# Designing a small binder for DNA-deoxyinosine glycosylase

The target is a DNA-deoxyinosine glycosylase from Gammaproteobacteria, a type of DNA repair enzyme.

Target sequence: MSSELLTGLAPIIGTRPRLLLLGSMPGAASLLEQRYYAHPRNLFWPFMQQLFGIPVELGYQQRCQWLTAQGIALWDVIAHCERPGSLDSAIKKSSVICNAIPQLLEAEPQIRKICFNGAKAAEEFKRHLLPLLKHRTDIKYVQLPSSSPAHASQSKEQKLELWAKALG

The site comprises helical residues A28, A29 and L31–E33, together with loop residues E4–G8, Q34, R35, A38–R41, H80 and R83–L87.

The starting binder has 76 residues: VPRRLTKAEILLTLDPDELEEYAEWYAPISENREQDAREARRAYRELRRRAARSGSDDAPTRRRLRALERLAARLQ

In silico complex, binder last:
């Protein structure tokens, strides 16, 4: 049987990003729509409205332009994987192929902060990419509670406070 | 380099709960409704074909077929 690998999204990078926000692998809605955080119950875009005034009613391209104007780049850790279903827990670890994040960080050396949207992103980054970045002692790493509707352990307000501290 | 999956193929990776949820919320955000409806119908036909070959007529498969049919209808 041939391997059926999902492929993540291209990164969204502005002119001089200061911060890279990484998820693990886009959810099904995001892959189907080819838009970051497309699920209607994902808190990411509502958080960007609260933090930066980006209206959730704007078209996606305009929202991304506002976001990159804040110096925030978007990507995911995983470029390809097998995942039956849409949850991070379903990612088959042996199938993971990571994005070329070390090359991005070399091209954009002013990125000095990496924020992880959820624990799976942080876990996969630590496992696969962090060993390649030991020379970049200037980068600060912050794990954030997931914006996904599947993550219910903290209230929306508790998550927003942590997101504001990290992205602000 | 892995082959990029089509939208129909991605829909077929979803379980019944995920497909039902997607069918509920997708139409407002679709930017190409006719093409998206075709992809949903293609996923429906493929799932039905797989079920016929395996002799499967279980509740999860019936739920997935109904969800794909609903998705296609809402995109029309």
């Amino acid at each position: 049987m041939s391997s059926e690998l999902l492929t993540g999204l291209a990164p969204i990078i502005g002119t001089r990003p200061r911060l890279l926000l990484l998820g693990s692998m886009p959810g099904a809605a995001s892959l189907l729509e080819q838009r970051y955080y497309a699920h209607p119950r994902n808190l990411f875009w509502p958080f960007m409205q609260q933090l930066f005034g980006i209206p959730v009613e704007l078209g996606y391209q305009q929202r991304c332009q506002w976001l990159t104007a804040q110096g925030i780049a978007l990507w995911d850790v995983i470029a390809h994987c097998e995942r039956p279903g849409s949850l991070d827990s379903a990612i088959k670890k042996s199938s993971v192929i990571c994005n070329a994040i070390p090359q991005l960080l070399e091209a954009e050396p002013q990125i000095r902060k990496i924020c992880f949207n959820g624990a799976k992103a942080a876990e996969e980054f630590k496992r696969h990419l962090l060993p390649l970045l030991k020379h970049r002692t200037d980068i600060k790493y912050v794990q954030l509670p997931s914006s996904s509707p599947a993550h219910a352990s903290q209230s929306k307000e508790q998550k927003l406070e942590l997101w504001a501290k990290a992205l602000g | 380099v892995p082959r990029r999956l089509t939208k129909a193929e991605i829909l077929l990776t979803l379980d019944p709960d995920e497909l039902e949820e997607y069918a509920e919320w997708y139409a407002p955000i679709s930017e190409n409704r006719e093409q998206d409806a075709r992809e949903a119908r293609r996923a429906y036909r493929e799932l039905r074909r797989r079920a016929a070959r395996s002799g499967s007529d279980d509740a999860p498969t019936r739920r997935r077929l109904r969800a794909l049919e609903r998705l296609a209808a809402r995109l029309q």

Every structure and binding effect here is a computed estimate, not a measurement. Each design makes swaps in the parent sequence, the best binder so far, and is compared with it. Residues belong to the binder unless marked as the target's.

## Design 1

If I introduce E21D, does binding go down?

Prediction: No, it holds steady. The shorter aspartate in helix 2 loses some packing against target H39 but keeps the hydrogen bond to it and the salt bridge with target R41. Either acid seems to serve, and the parent sequence keeps E21.

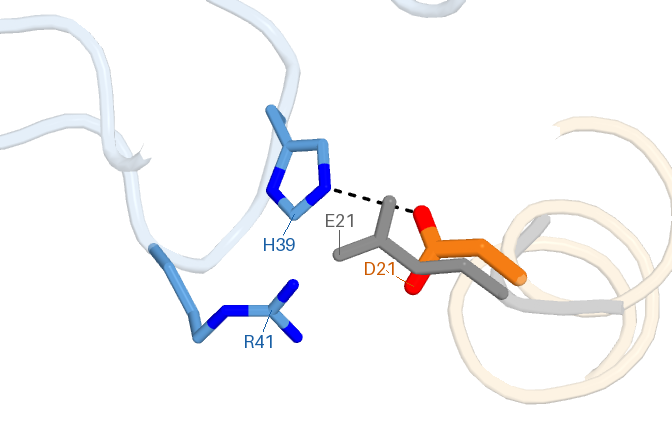
E21D beside target H39 and R41, with the old side chain gray, the new one orange and target residues blue. Dashes in these pictures mark polar contacts in a single prediction; the text counts only contacts that most of the models share.

## Design 2

Could you tell me whether E21Q improves affinity for the target?

Prediction: No, affinity drops, and the binder cannot be placed reliably. Glutamine has roughly glutamate's shape without its charge, so the salt bridge with target R41 probably matters. The swap is discarded.

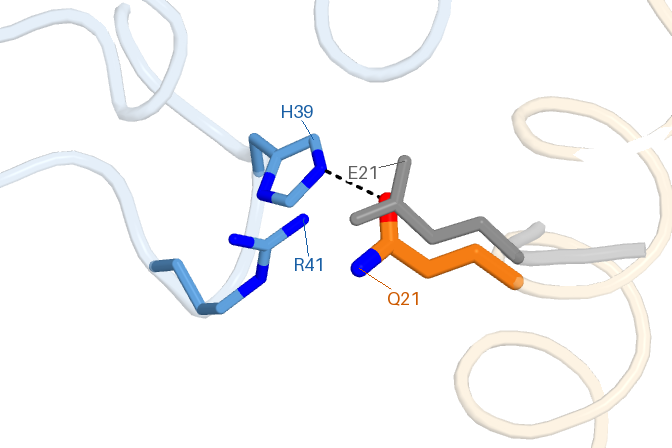
E21Q with target H39 and R41.

## Design 3

Is binding preserved in the L5R, L11A, E18H, I29H variant?

Prediction: No, it's reduced, with no dependable pose. In the parent sequence, L5 lies against target E4 and L5, L11 against target L32, and I29 against target E33, while E18 hydrogen-bonds to target S86. Any of these could be disrupted, and none of the swaps is kept.

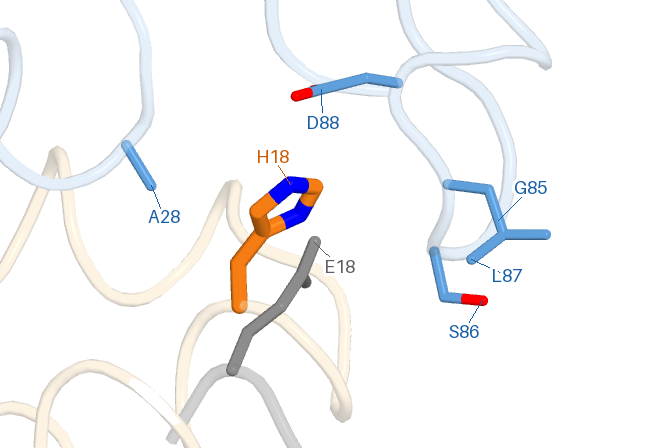
E18H with target A28 and G85–D88.

## Design 4

Might the R4A, Y26F variant bind more poorly?

Prediction: No; binding should be similar. A4 only grazes target T7, where R4 packs. F26, in helix 2, lacks the hydroxyl that bonds to target E33, while L5 gains contact with target L6. Neither original side chain looks essential, but the parent sequence stands.

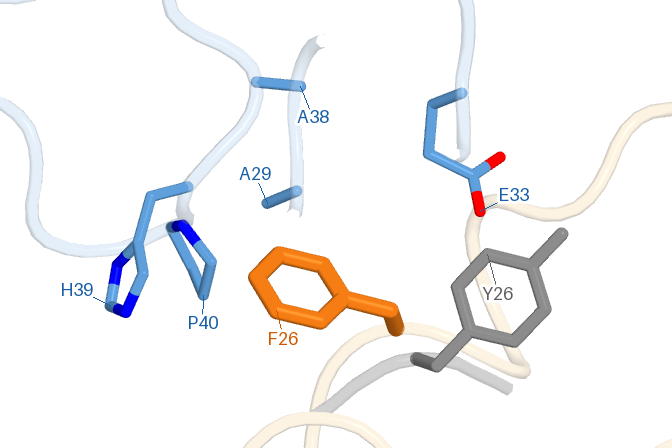
Y26F with target A29, E33 and A38–P40.

## Design 5

Is the combination L14I, D15T, E21D and Q35E bad news for binding?

Prediction: No, it's good news. I14 still packs against target A28, T15 brushes target G85, D21 holds target H39 and R41, and E35 makes no lasting contact.

Elsewhere, K7 gains a salt bridge with target E33, and D36 no longer sits near that like charge. These shifts may outweigh the loss of R4's packing on target T7 and E31's salt bridge with target R35. No single swap can be credited, and all four enter the parent sequence.

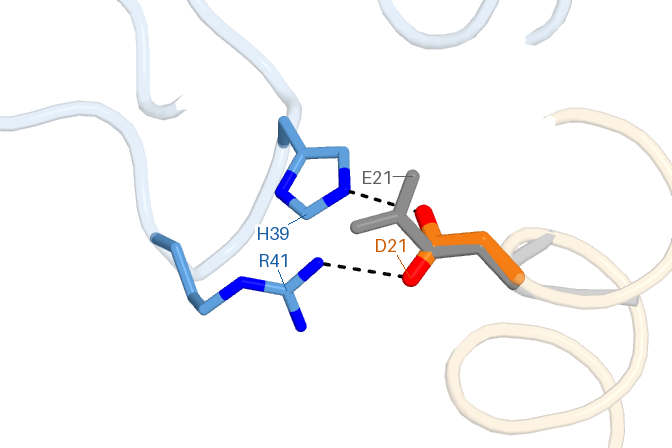
E21D with target H39 and R41.

## Design 6

If the R3Y, L5V variant were made, would it lose grip on the target?

Prediction: Yes, its grip would loosen. Both loop positions lose touch with the target, the smaller valine no longer reaching target L6. The binder shifts: T13 and E18 find new contacts, but P2 leaves target L5 and H80, and T13 loses its backbone hydrogen bond to target G85. Both swaps are dropped.

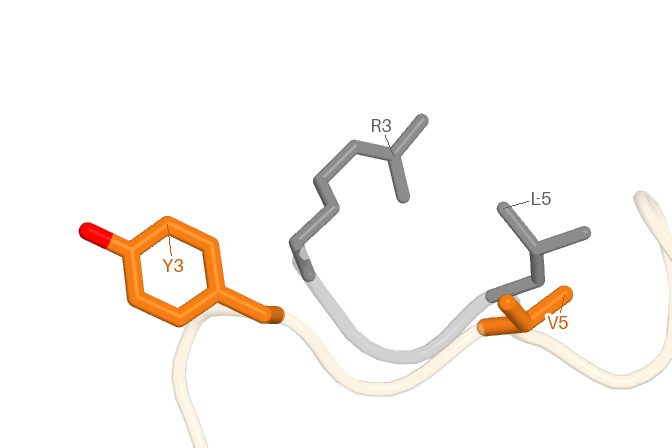
R3Y and L5V, with the old binder laid onto the new pose.

## Design 7

If I introduce I10F, does binding go down?

Prediction: Yes, it drops sharply, leaving no trustworthy pose. I10, in helix 1, nestles against target L31 and L32. Phenylalanine is also hydrophobic, but its rigid ring is probably too bulky here. I10 stays.

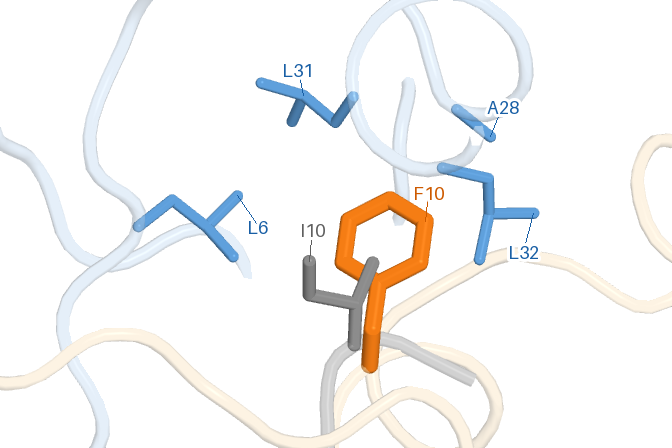
I10F with target L6, A28, L31 and L32.

## Design 8

Do E9H, T13S, Y22K and R50K together improve affinity?

Prediction: No, affinity falls steeply, and the placement is uncertain. E9H removes an acid near target E4, which R50 only skims, and serine could in principle keep T13's backbone bond to target G85. Y22K is a plausible cause, since it removes a ring that covers target L32 and hydrogen-bonds to target E33, but it is not tested alone. The parent sequence is unchanged.

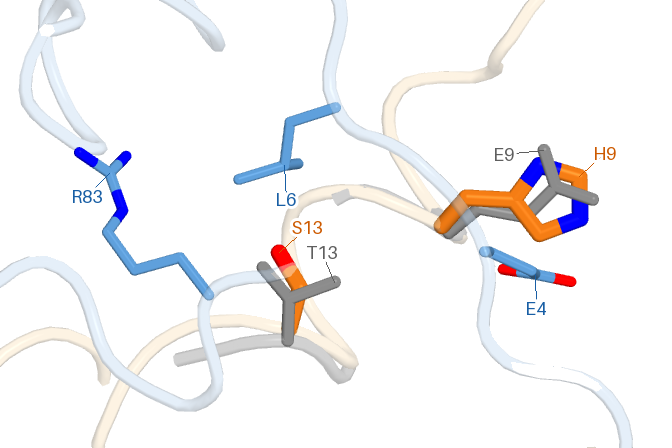
T13S and E9H, laid onto the parent sequence's pose, with target E4, L6 and R83.

## Design 9

Is binding preserved with T13R, D21E, W25R and A40V?

Prediction: No, it's reduced. W25, in helix 2, spreads over target A29, H39 and P40, whereas R25 gives up that packing and brings positive charge near target R41. R13 trades the backbone bond to target G85 for a salt bridge with target E4. E21 keeps D21's contacts, and V40 stays clear of the target.

E31 regains its salt bridge with target R35, but K7 and Y26 lose their bonds to target E33. The two arginines are the likeliest causes, and the design is set aside.

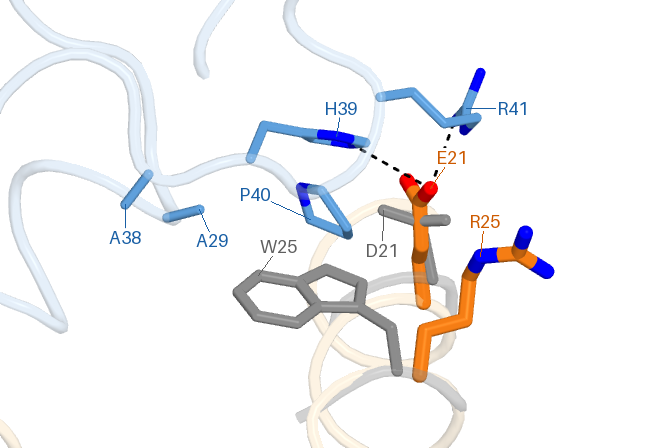
W25R and D21E with target A29 and A38–R41.

## Design 10

Might the I10L, I14A variant bind more poorly?

Prediction: Yes, much poorer binding is expected, with no reliable pose. Leucine reshapes the side chain facing target L31 and L32, while alanine removes most of the loop side chain resting on target A28. The larger change, at 14, may leave a gap. The pair is not adopted.

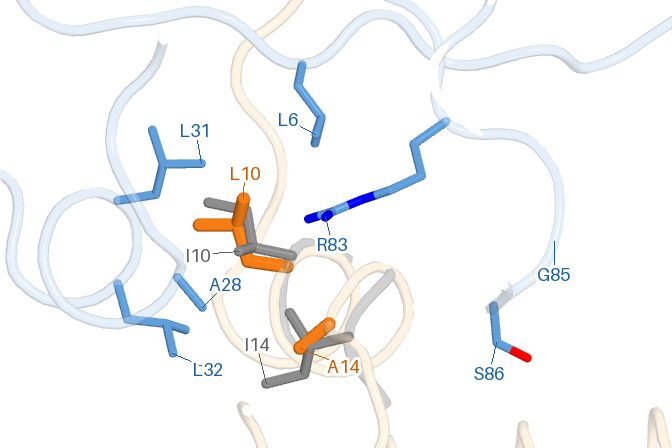
I10L and I14A with target L6, A28, L31, L32, R83, G85 and S86.

## Design 11

May I ask whether D21L with Y22E is bad news for binding?

Prediction: Yes, it's very bad news, and no clear pose emerges. Leucine cannot make D21's polar bonds to target H39 and R41. Glutamate replaces the ring on target L32 and would presumably repel target E33. Neither swap is kept.

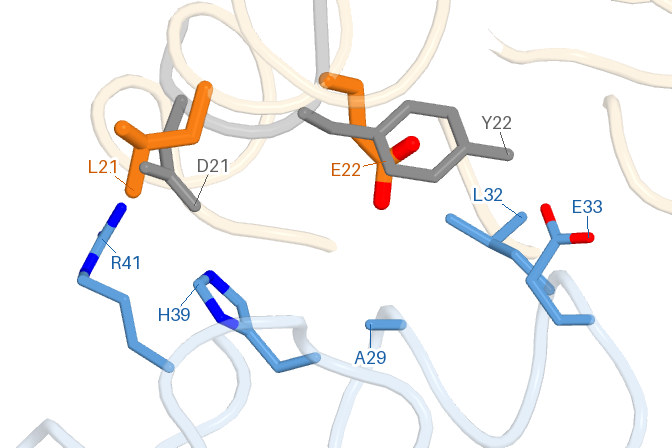
Y22E and D21L, laid onto the parent sequence's pose, with target A29, L32, E33, H39 and R41.

## Design 12

Would a P2L, E18Q variant lose grip on the target?

Prediction: Yes, its grip would loosen greatly, leaving its position uncertain. P2 is a rigid loop residue lying against target L5 and H80. E18, in helix 2, hydrogen-bonds to both the backbone and side chain of target S86, which neutral glutamine may do less well. Either swap could be responsible, and both are rejected.

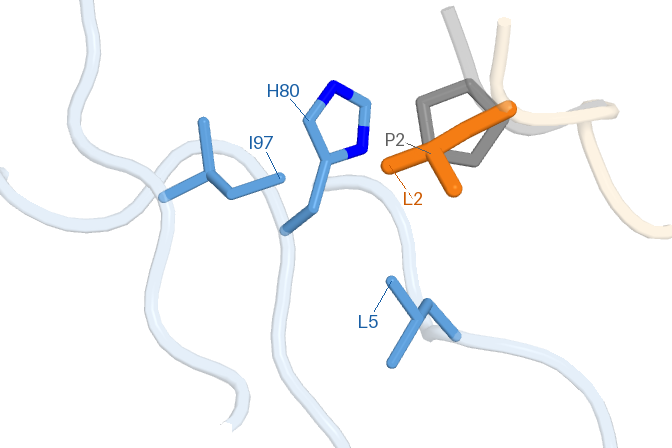
P2L with target L5, H80 and I97.

## Design 13

If I introduce I10F and E18I, does binding go down?

Prediction: Yes, it plunges, without a credible pose. Isoleucine cannot supply E18's hydrogen bonds to target S86. However, I10F alone is already very damaging beside target L31 and L32, so this says little about position 18. The parent sequence stands.

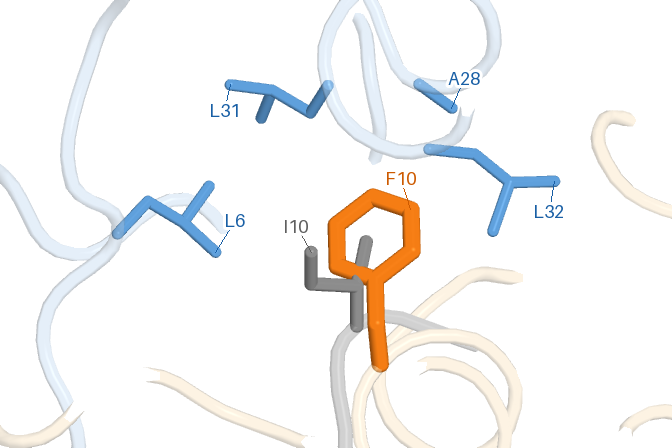
I10F with target L6, A28, L31 and L32.

## Design 14

Could you tell me whether L5Y with R50L improves affinity?

Prediction: No, affinity drops heavily, and the docking is unreliable. Tyrosine may be too large where L5 meets target L6. R50, in helix 3, has only a glancing contact with target E4, though removing its charge might also matter. Neither swap carries forward.

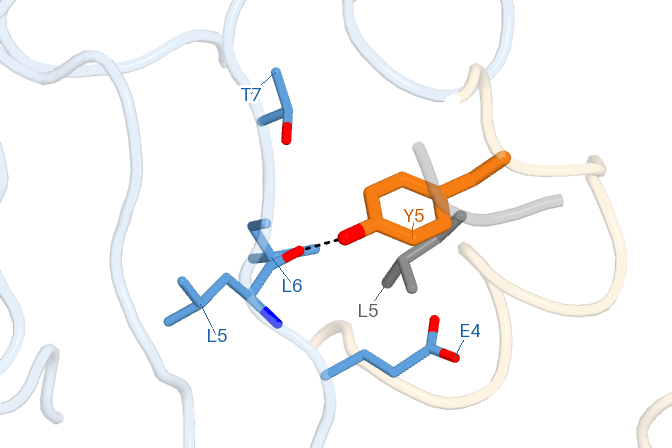
L5Y with target E4–T7.

## Design 15

Is binding preserved in the I10L, Y26A variant?

Prediction: Preserved and improved. L10 keeps the packing against target L31 and L32. A26 gives up the hydrogen bond to target E33, and W25 now packs against that residue, perhaps using the freed space. The gain belongs to the pair, and both join the parent sequence. Leucine's acceptability here also points toward I14A as the trouble in design 10.

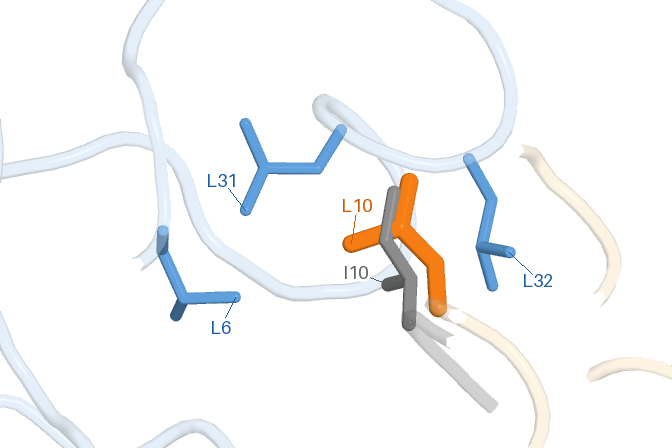
I10L with target L6, L31 and L32.

## Design 16

Might the L75Y variant bind more poorly?

Prediction: No; it should bind better. Position 75 is in helix 4, and neither residue makes steady contact with the target, so the contacts do not explain the gain. The swap is kept.

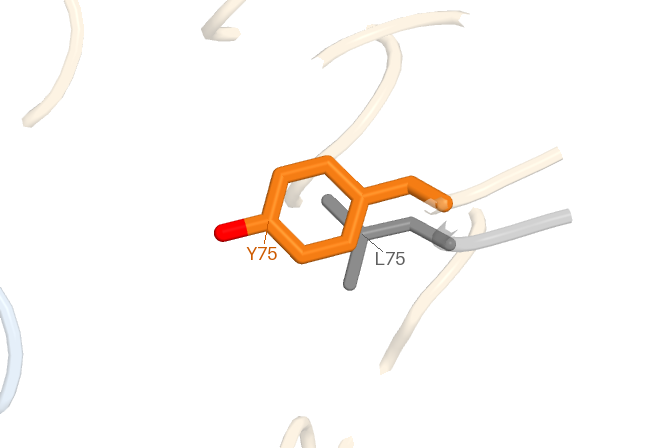
L75Y, with no target residue close enough to draw.

## What does this target want from a binder?

Design 16 is the best overall. It carries I10L, L14I, D15T, E21D, Y26A, Q35E and L75Y, has a confidently modelled interface, and is predicted to bind far better than the start.

Final sequence: VPRRLTKAELLLTITPDELEDYAEWAAPISENREEDAREARRAYRELRRRAARSGSDDAPTRRRLRALERLAARYQ

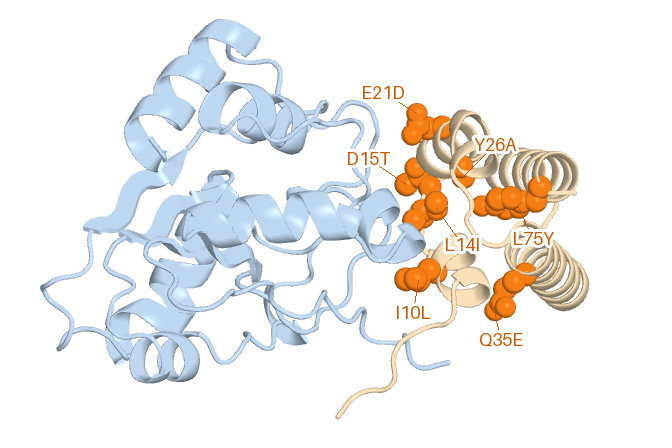
The final complex, with the target pale blue, the binder pale orange and side chains that differ from the start as orange spheres.

The predictions favor medium-sized aliphatic side chains against the target's A28, L31 and L32: leucine or isoleucine at 10 and 14, and leucine at 11. They also favor aromatic rings in helix 2, with Y22 on target L32 and E33, and W25 across target A29, E33, H39 and P40.

Around this hydrophobic center, they favor an acid at 21 for target H39 and R41, E18 for target S86, K7 for target E33, and T13's backbone bond to target G85. P2 and L5 hold the binder's opening loop against the target's N-terminal residues and H80. Position 26 needs no hydrogen bond and can be small.

The clearest things to avoid, by these predictions, are phenylalanine at 10 and loss of the negative charge at 21. Shrinking 14, putting charges at 22 or 25, and replacing P2, L5 or E18 also look risky, though that evidence comes only from combined swaps.